Biochemist: How does a small protein hold on to a surface where greasy side chains lie right beside charged and polar ones? That is the problem on this transketolase C-terminal domain-containing protein, from a Treponema endosymbiont of Eucomonympha sp.

The target sequence: MYHESHPFSVGKSIEIKPCRDIAIFSMGSILPEVVSAALKLQERHINARVINVHTLKPIDKEAVIKAASETRILFSVEEHTVFGGLGGIIAEILAETGAGVKLKRIGLPDSFAAGYGSVQDVRRMNCLDSDSIFTVIYKSIEGEI

The starting 72-residue minibinder: HSPEEEEEAIEREQFEFLKNAMRYFLNRIDEGPQDAIKVANAMSERLWRIAFKFDPELAKKFKDAVEEKKNQ

This is the structural model for those sequences.
Amino acid sequence: MYHESHPFSVGKSIEIKPCRDIAIFSMGSILPEVVSAALKLQERHINARVINVHTLKPIDKEAVIKAASETRILFSVEEHTVFGGLGGIIAEILAETGAGVKLKRIGLPDSFAAGYGSVQDVRRMNCLDSDSIFTVIYKSIEGEI
Amino acid sequence: HSPEEEEEAIEREQFEFLKNAMRYFLNRIDEGPQDAIKVANAMSERLWRIAFKFDPELAKKFKDAVEEKKNQ
């Protein structure tokens, strides 16, 4: 069946050199928003490797290191503050290995989450819907070109 | 490489992502129908054409399953 660490990793057969590929680490129930953003990026001819992370301790360090060596920018997406979560652990790995890749962390602000309502309403209010995720990623890529 | 060969390579790479995404959300559609619906709604006409071009059975199965859940 579908390999959990591989479903959105496009990388194995294409590692023969897309220097502009990006990697997006996703954790939790936000995954469909991340996949939807990746589909929108495909329309702009940007192929994203999406890695669904199930555990922070232990995290798959090899997946982080491999993504850092194969892409220009890493992204993390999580439905909580970026401090001390997925983005924080990835940042620690990158710092300890000395990888020169940029990390852009996408998550909730360190303050109280905005708004009330459905899950989709709260995501939109906190810029965690697929359109917002796409916009942050696309602008980050433009800054690197 | 010719422009045609470059476009085909792009489509094959995009299809690999589409294939994995469709399989993942189809396999879990009973537990998370809204997730599958969201992903299907994010697919453009171009991406649907790619999906049907490279695996028409999977594309039809995913599309039909999503439409069934929308009507519940």
């Amino acid at each position: 069946m579908y390999h959990e660490s591989h479903p959105f990793s496009v990388g194995k057969s294409i590692e023969i050199k897309p220097c502009r590929d990006i990697a997006i680490f996703s954790m939790g129930s936000i995954l469909p928003e991340v996949v939807s953003a990746a589909l929108k990026l495909q329309e702009r001819h940007i192929n994203a490797r999406v890695i669904n992370v199930h555990t922070l301790k232990p995290i798959d360090k090899e997946a982080v290191i491999k993504a850092a060596s194969e892409t220009r920018i890493l992204f993390s997406v999580e439905e909580h503050t970026v401090f001390g979560g997925l983005g924080g652990i990835i940042a620690e790995i990158l710092a300890e290995t000395g990888a020169g890749v940029k990390l852009k962390r996408i998550g909730l602000p360190d303050s109280f989450a905005a708004g009330y309502g459905s899950v989709q309403d709260v995501r939109r209010m906190n810029c965690l819907d697929s359109d917002s995720i796409f916009t942050v990623i696309y602008k980050s890529i433009e800054g690197e070109i | 490489h010719s422009p045609e060969e470059e476009e085909e390579a792009i489509e094959r790479e995009q299809f690999e992502f589409l294939k994995n995404a469709m399989r993942y959300f189809l396999n879990r559609i009973d537990e998370g129908p809204q997730d599958a619906i969201k992903v299907a709604n994010a697919m453009s006409e171009r991406l649907w054409r790619i999906a049907f071009k490279f695996d028409p059975e999977l594309a039809k199965k995913f599309k039909d399953a999503v439409e069934e859940k929308k009507n519940q």

Structural biologist: Every structure and outcome here is computed, not measured. The binder's F17, Y24, F25 and V39 cover a nonpolar strip that includes the target's L31, P32, V35 and L39. At its edges, binder K38 and R46 form salt bridges with target E33 and E43, respectively.

Biochemist: What comes of changing the binder's E to A at position 4 and E to P at position 45?

Structural biologist: That variant ranks better, and both changes carry forward. Neither position, in the first and third helices respectively, touches the target steadily before or after, so contacts don't explain the gain.

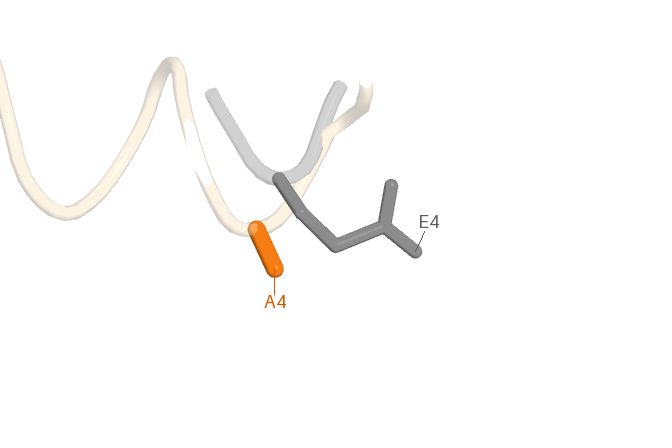
E to A at binder position 4, with no target residue near enough to draw; close-ups show old side chains in gray, new ones in orange and target residues in blue. Only one of the repeated predictions is pictured each time, with dashes for its possible hydrogen bonds; only those that persist from model to model count as bonds in the text.

Biochemist: Building on that, what about E to D at position 6 with F to L at position 25?

Structural biologist: It is predicted to bind far worse, and no reliable pose emerges. Binder E6 has no steady contact to lose, whereas F25 in the first helix lies against target L31, P32 and V35. Leucine may be too small to replace that ring, though the two changes aren't separated.

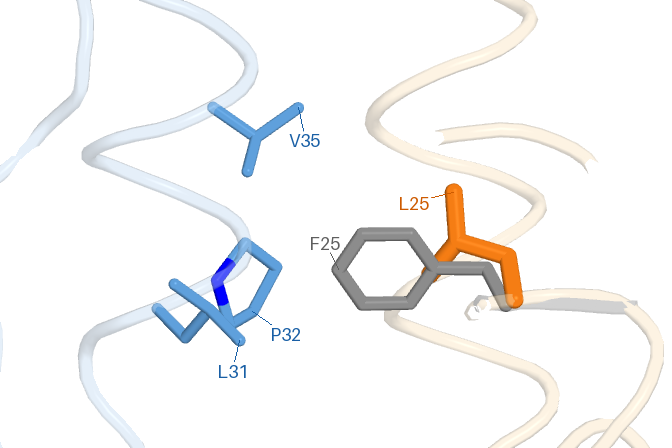
F to L at position 25, overlaid on the earlier pose, with target L31, P32 and V35.

Biochemist: And F to L at position 17 with R to N at position 46?

Structural biologist: The modelled interaction gets much weaker. In the first helix, leucine keeps the phenylalanine's contacts with target A38, L39, Q42 and V50 but no longer reaches V35. In the third, the short, neutral asparagine loses the salt bridge to target E43. Either loss could be responsible.

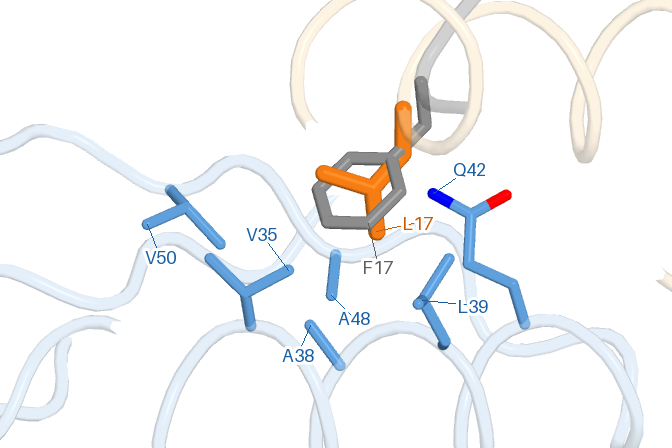
F to L at position 17, with target V35, A38, L39, Q42, A48 and V50.

Biochemist: How about L to I at position 18 and L to Q at position 47?

Structural biologist: This ranks better and becomes the best design so far. Position 18 only grazes target L39 and Q42 either way. In the third helix, glutamine rests on target L39 and E43 as leucine does, but its amide adds hydrogen bonds to Q42, E43 and the L39 backbone. Binder Q14 also gains a backbone hydrogen bond to target Q42, while F17 loses touch with that residue. Glutamine seems suited to this polar edge, though it isn't tested alone.

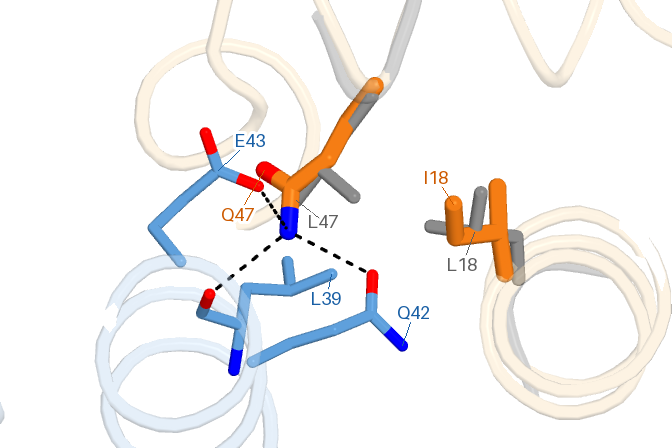
L to Q at position 47 and L to I at position 18, with target L39, Q42 and E43.

Biochemist: With those kept, what do A to V at position 21 and D to E at position 30 do?

Structural biologist: The ranking holds about level, so neither stays. Valine packs against target V35, which alanine only brushes, but binder F17 loses its own contact there, so one contact may simply replace another. Position 30 has no steady partner.

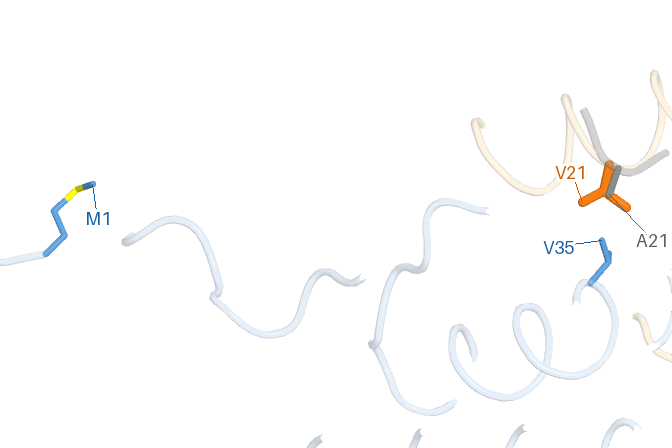
A to V at position 21, with target M1 and V35.

Biochemist: What about E to D at position 16 and M to D at position 43?

Structural biologist: That variant ranks far worse. Position 16 makes no steady contact with either residue. Binder M43, in the loop before the third helix, leans on target L39, and aspartate doesn't. Also lost are binder R46's salt bridge, S44's packing on target E43 and Q47's hydrogen bond to target Q42. I infer that a carboxylate fits poorly near a leucine and a glutamate, unsettling the neighbouring contacts.

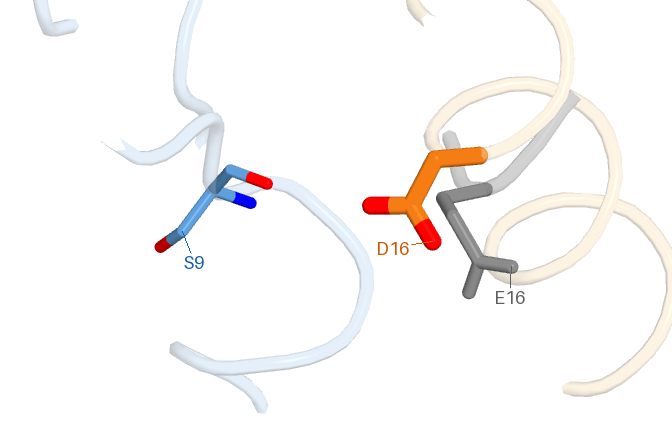
E to D at position 16, with target S9.

Biochemist: And N to E at position 27 with G to H at position 32?

Structural biologist: Predicted binding is essentially unchanged. These positions, in the first helix and the following loop, have no steady target contact before or after.

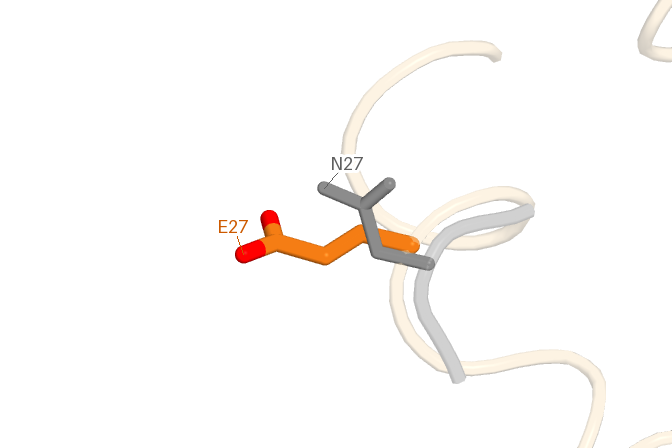
N to E at position 27, with no target residue within drawing distance.

Biochemist: How do E to L at position 16 and D to E at position 35 fare?

Structural biologist: They rank about the same as the best design so far. Position 16 still finds no partner. In the second helix, either acid at position 35 sits against target P32, so the extra length seems to add little.

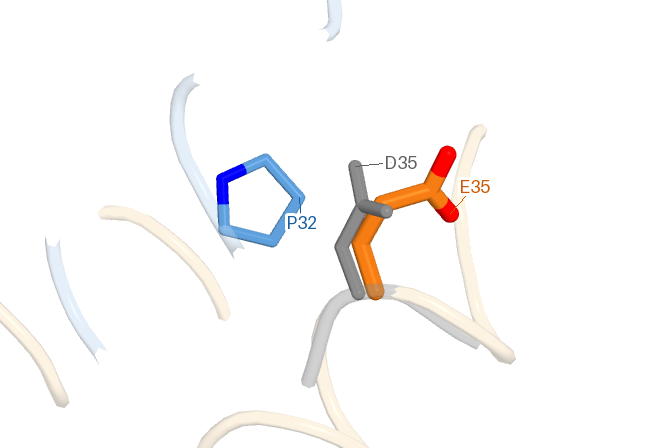
D to E at position 35, with target P32.

Biochemist: Suppose we take E to P at position 16 and return Q to L at position 47?

Structural biologist: The modelled interaction is about as strong as before. Leucine keeps the packing on target L39 and E43 but gives up the hydrogen bonds, which cautions against crediting them with the earlier gain. Proline, usually awkward within a helix, makes no steady target contact.

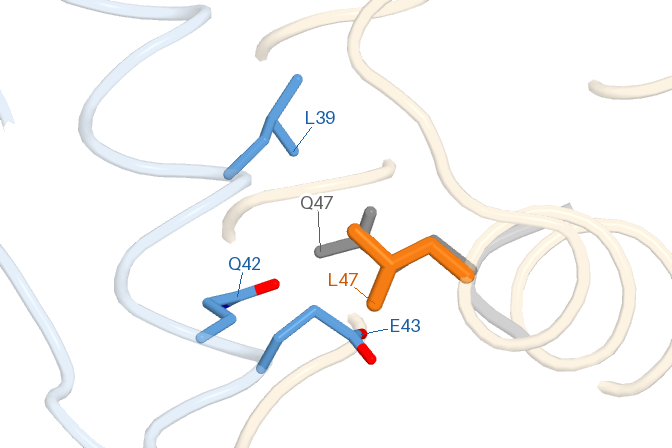
Q to L at position 47, with target L39, Q42 and E43.

Biochemist: What happens with N to D at position 41 and M to F at position 43?

Structural biologist: The ranking hardly moves. Position 41, in the second helix, has no steady contact either way. Phenylalanine takes over methionine's packing against target L39, so this loop position apparently accepts a ring too.

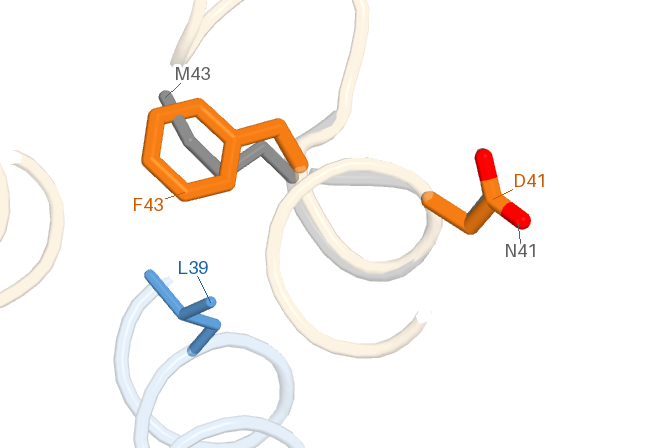
M to F at position 43 and N to D at position 41, with target L39.

Biochemist: And Y to M at position 24 with D to N at position 35?

Structural biologist: It is predicted to bind about equally well. Methionine keeps tyrosine's contact with target L31, and asparagine keeps aspartate's with P32, although binder F25 slips off L31 and binder V39 off P32. Neither the ring at 24 nor the charge at 35 looks essential.

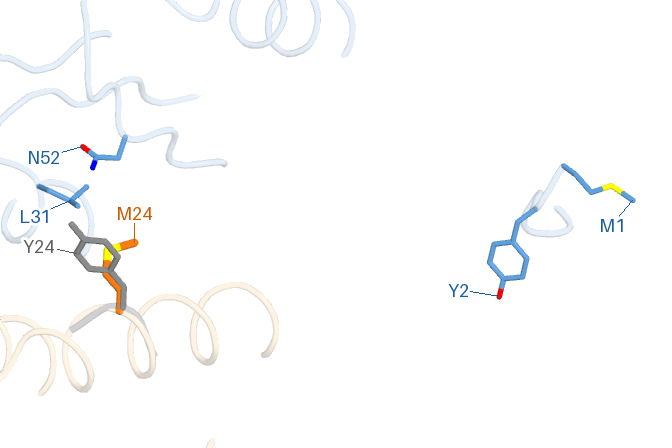
Y to M at position 24, with target M1, Y2, L31 and N52.

Biochemist: What about E to L at position 16 with A to D at position 21?

Structural biologist: The modelled interaction gets far weaker. Aspartate presses on target V35, which alanine barely reaches. The pose shifts, and binder F17 comes away from target V35, A38 and L39. Leucine at 16 again has no steady contact and is tolerated in an earlier variant, so aspartate is the likely cause. Burying a charge against nonpolar carbon strips away its water with nothing in return.

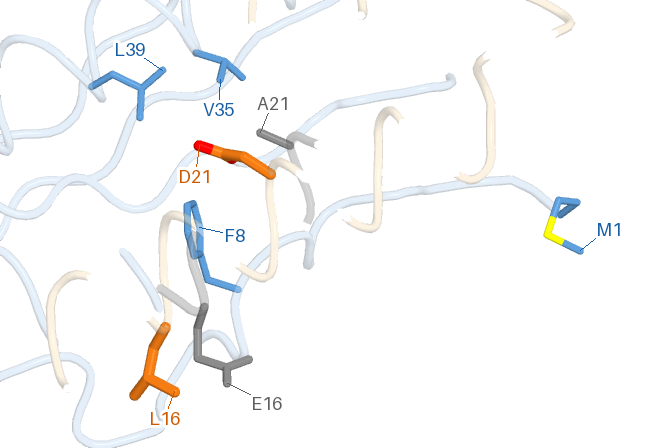
A to D at position 21 and E to L at position 16, with target M1, F8, V35 and L39.

Biochemist: How about E to W at position 16 and M to Q at position 43?

Structural biologist: There is no real change in rank. Even tryptophan finds no steady partner from position 16. Glutamine retains the packing on target L39, and binder Q14 gains a hydrogen bond to target N47. So position 43 seems to tolerate polarity in a long, uncharged side chain.

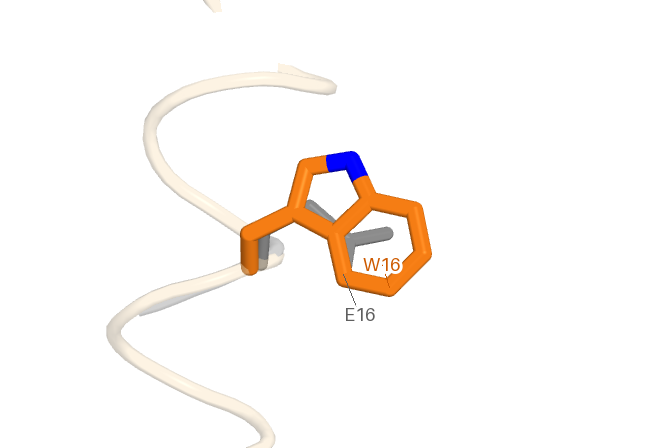
E to W at position 16, with no target residue close enough to show.

Biochemist: And N to D at position 20 with S to T at position 44?

Structural biologist: That pair leaves predicted binding about where it is. Position 20 has no steady contact before or after. In the loop, threonine still touches target E43 but lacks serine's hydrogen bond to it, so that bond appears dispensable.

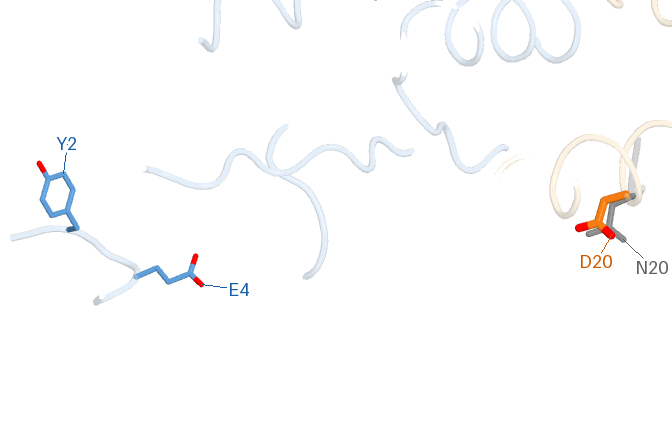
N to D at position 20, with target Y2 and E4.

Biochemist: What do E to K at position 16 and I back to L at position 18 give?

Structural biologist: A similar ranking again. Reversing the charge at 16 creates no contact, and leucine skims target L39 and Q42 just as isoleucine does, while binder S44 stops packing on target E43. Positions 18 and 47 each revert without clear cost, albeit alongside other changes, so their joint gain can't be assigned to either.

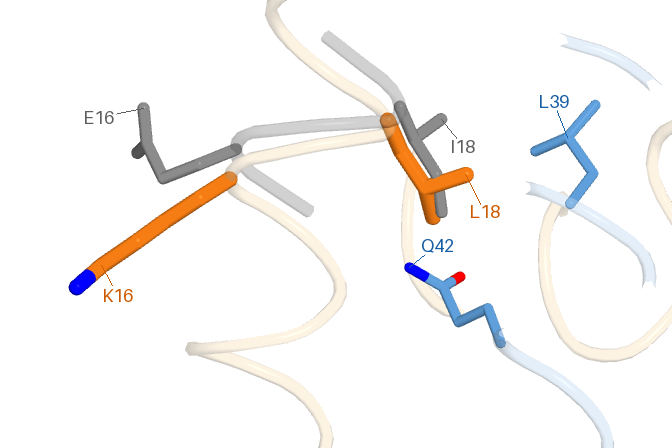
I to L at position 18 and E to K at position 16, with target L39 and Q42.

Biochemist: And V to I at position 39 with Q to V at position 47?

Structural biologist: This one is predicted to bind worse. Isoleucine, in the second helix, keeps valine's contacts with target P32 and V35. Valine at 47 loses the hydrogen bonds and scarcely reaches target L39 and E43. Binder M43 and S44 lose their packing too, and R46 its salt bridge. Since leucine is tolerated at 47, short reach is a likelier problem than lost hydrogen bonds, though the bulkier isoleucine may contribute.

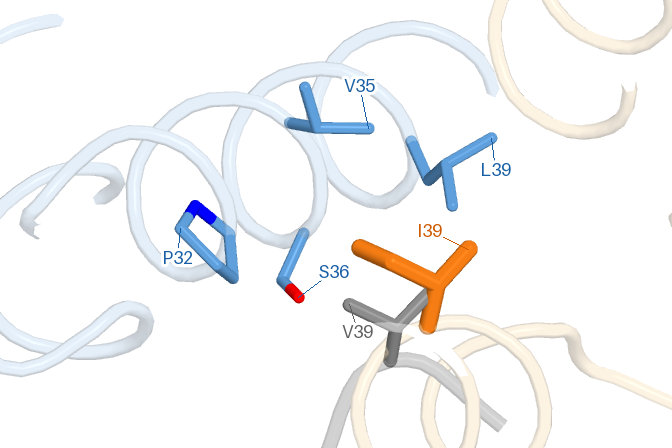
V to I at position 39, with target P32, V35, S36 and L39.

Biochemist: So which design is best overall?

Structural biologist: The one with E to A at position 4, L to I at position 18, E to P at position 45 and L to Q at position 47. It ranks far better than the start, with a confidently predicted interface.

Its sequence: HSPAEEEEAIEREQFEFIKNAMRYFLNRIDEGPQDAIKVANAMSPRQWRIAFKFDPELAKKFKDAVEEKKNQ

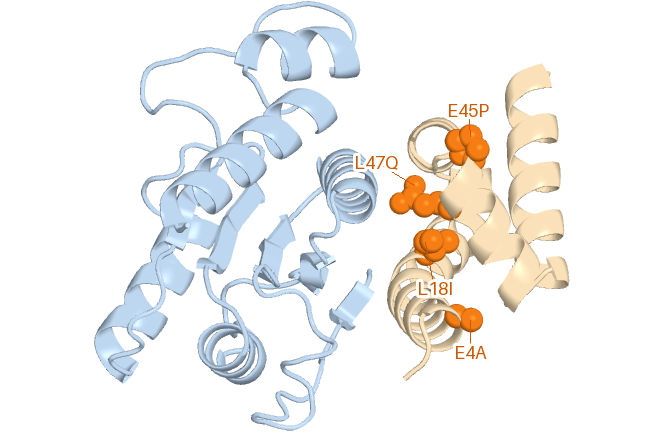
The final complex, with the target pale blue, the binder pale orange and side chains that differ from the start as orange spheres.

Biochemist: What does this target want from a binder?

Structural biologist: The predictions favor phenylalanines at binder positions 17 and 25, covering the strip from target L31 to L39, supported by V39 and a small nonpolar residue at 21. Tyrosine or methionine serves at 24. Binder K38 and R46 supply positive partners for target E33 and E43, and Q14 hydrogen-bonds to target Q42, though none is tested alone. Near target L39, the predictions favor uncharged side chains with reach: methionine, phenylalanine or glutamine at 43, and glutamine or leucine at 47.

Judging from paired changes, the things to avoid are aspartate at 21 or 43, shrinking either key phenylalanine, losing the arginine at 46 and shortening the side chain at 47.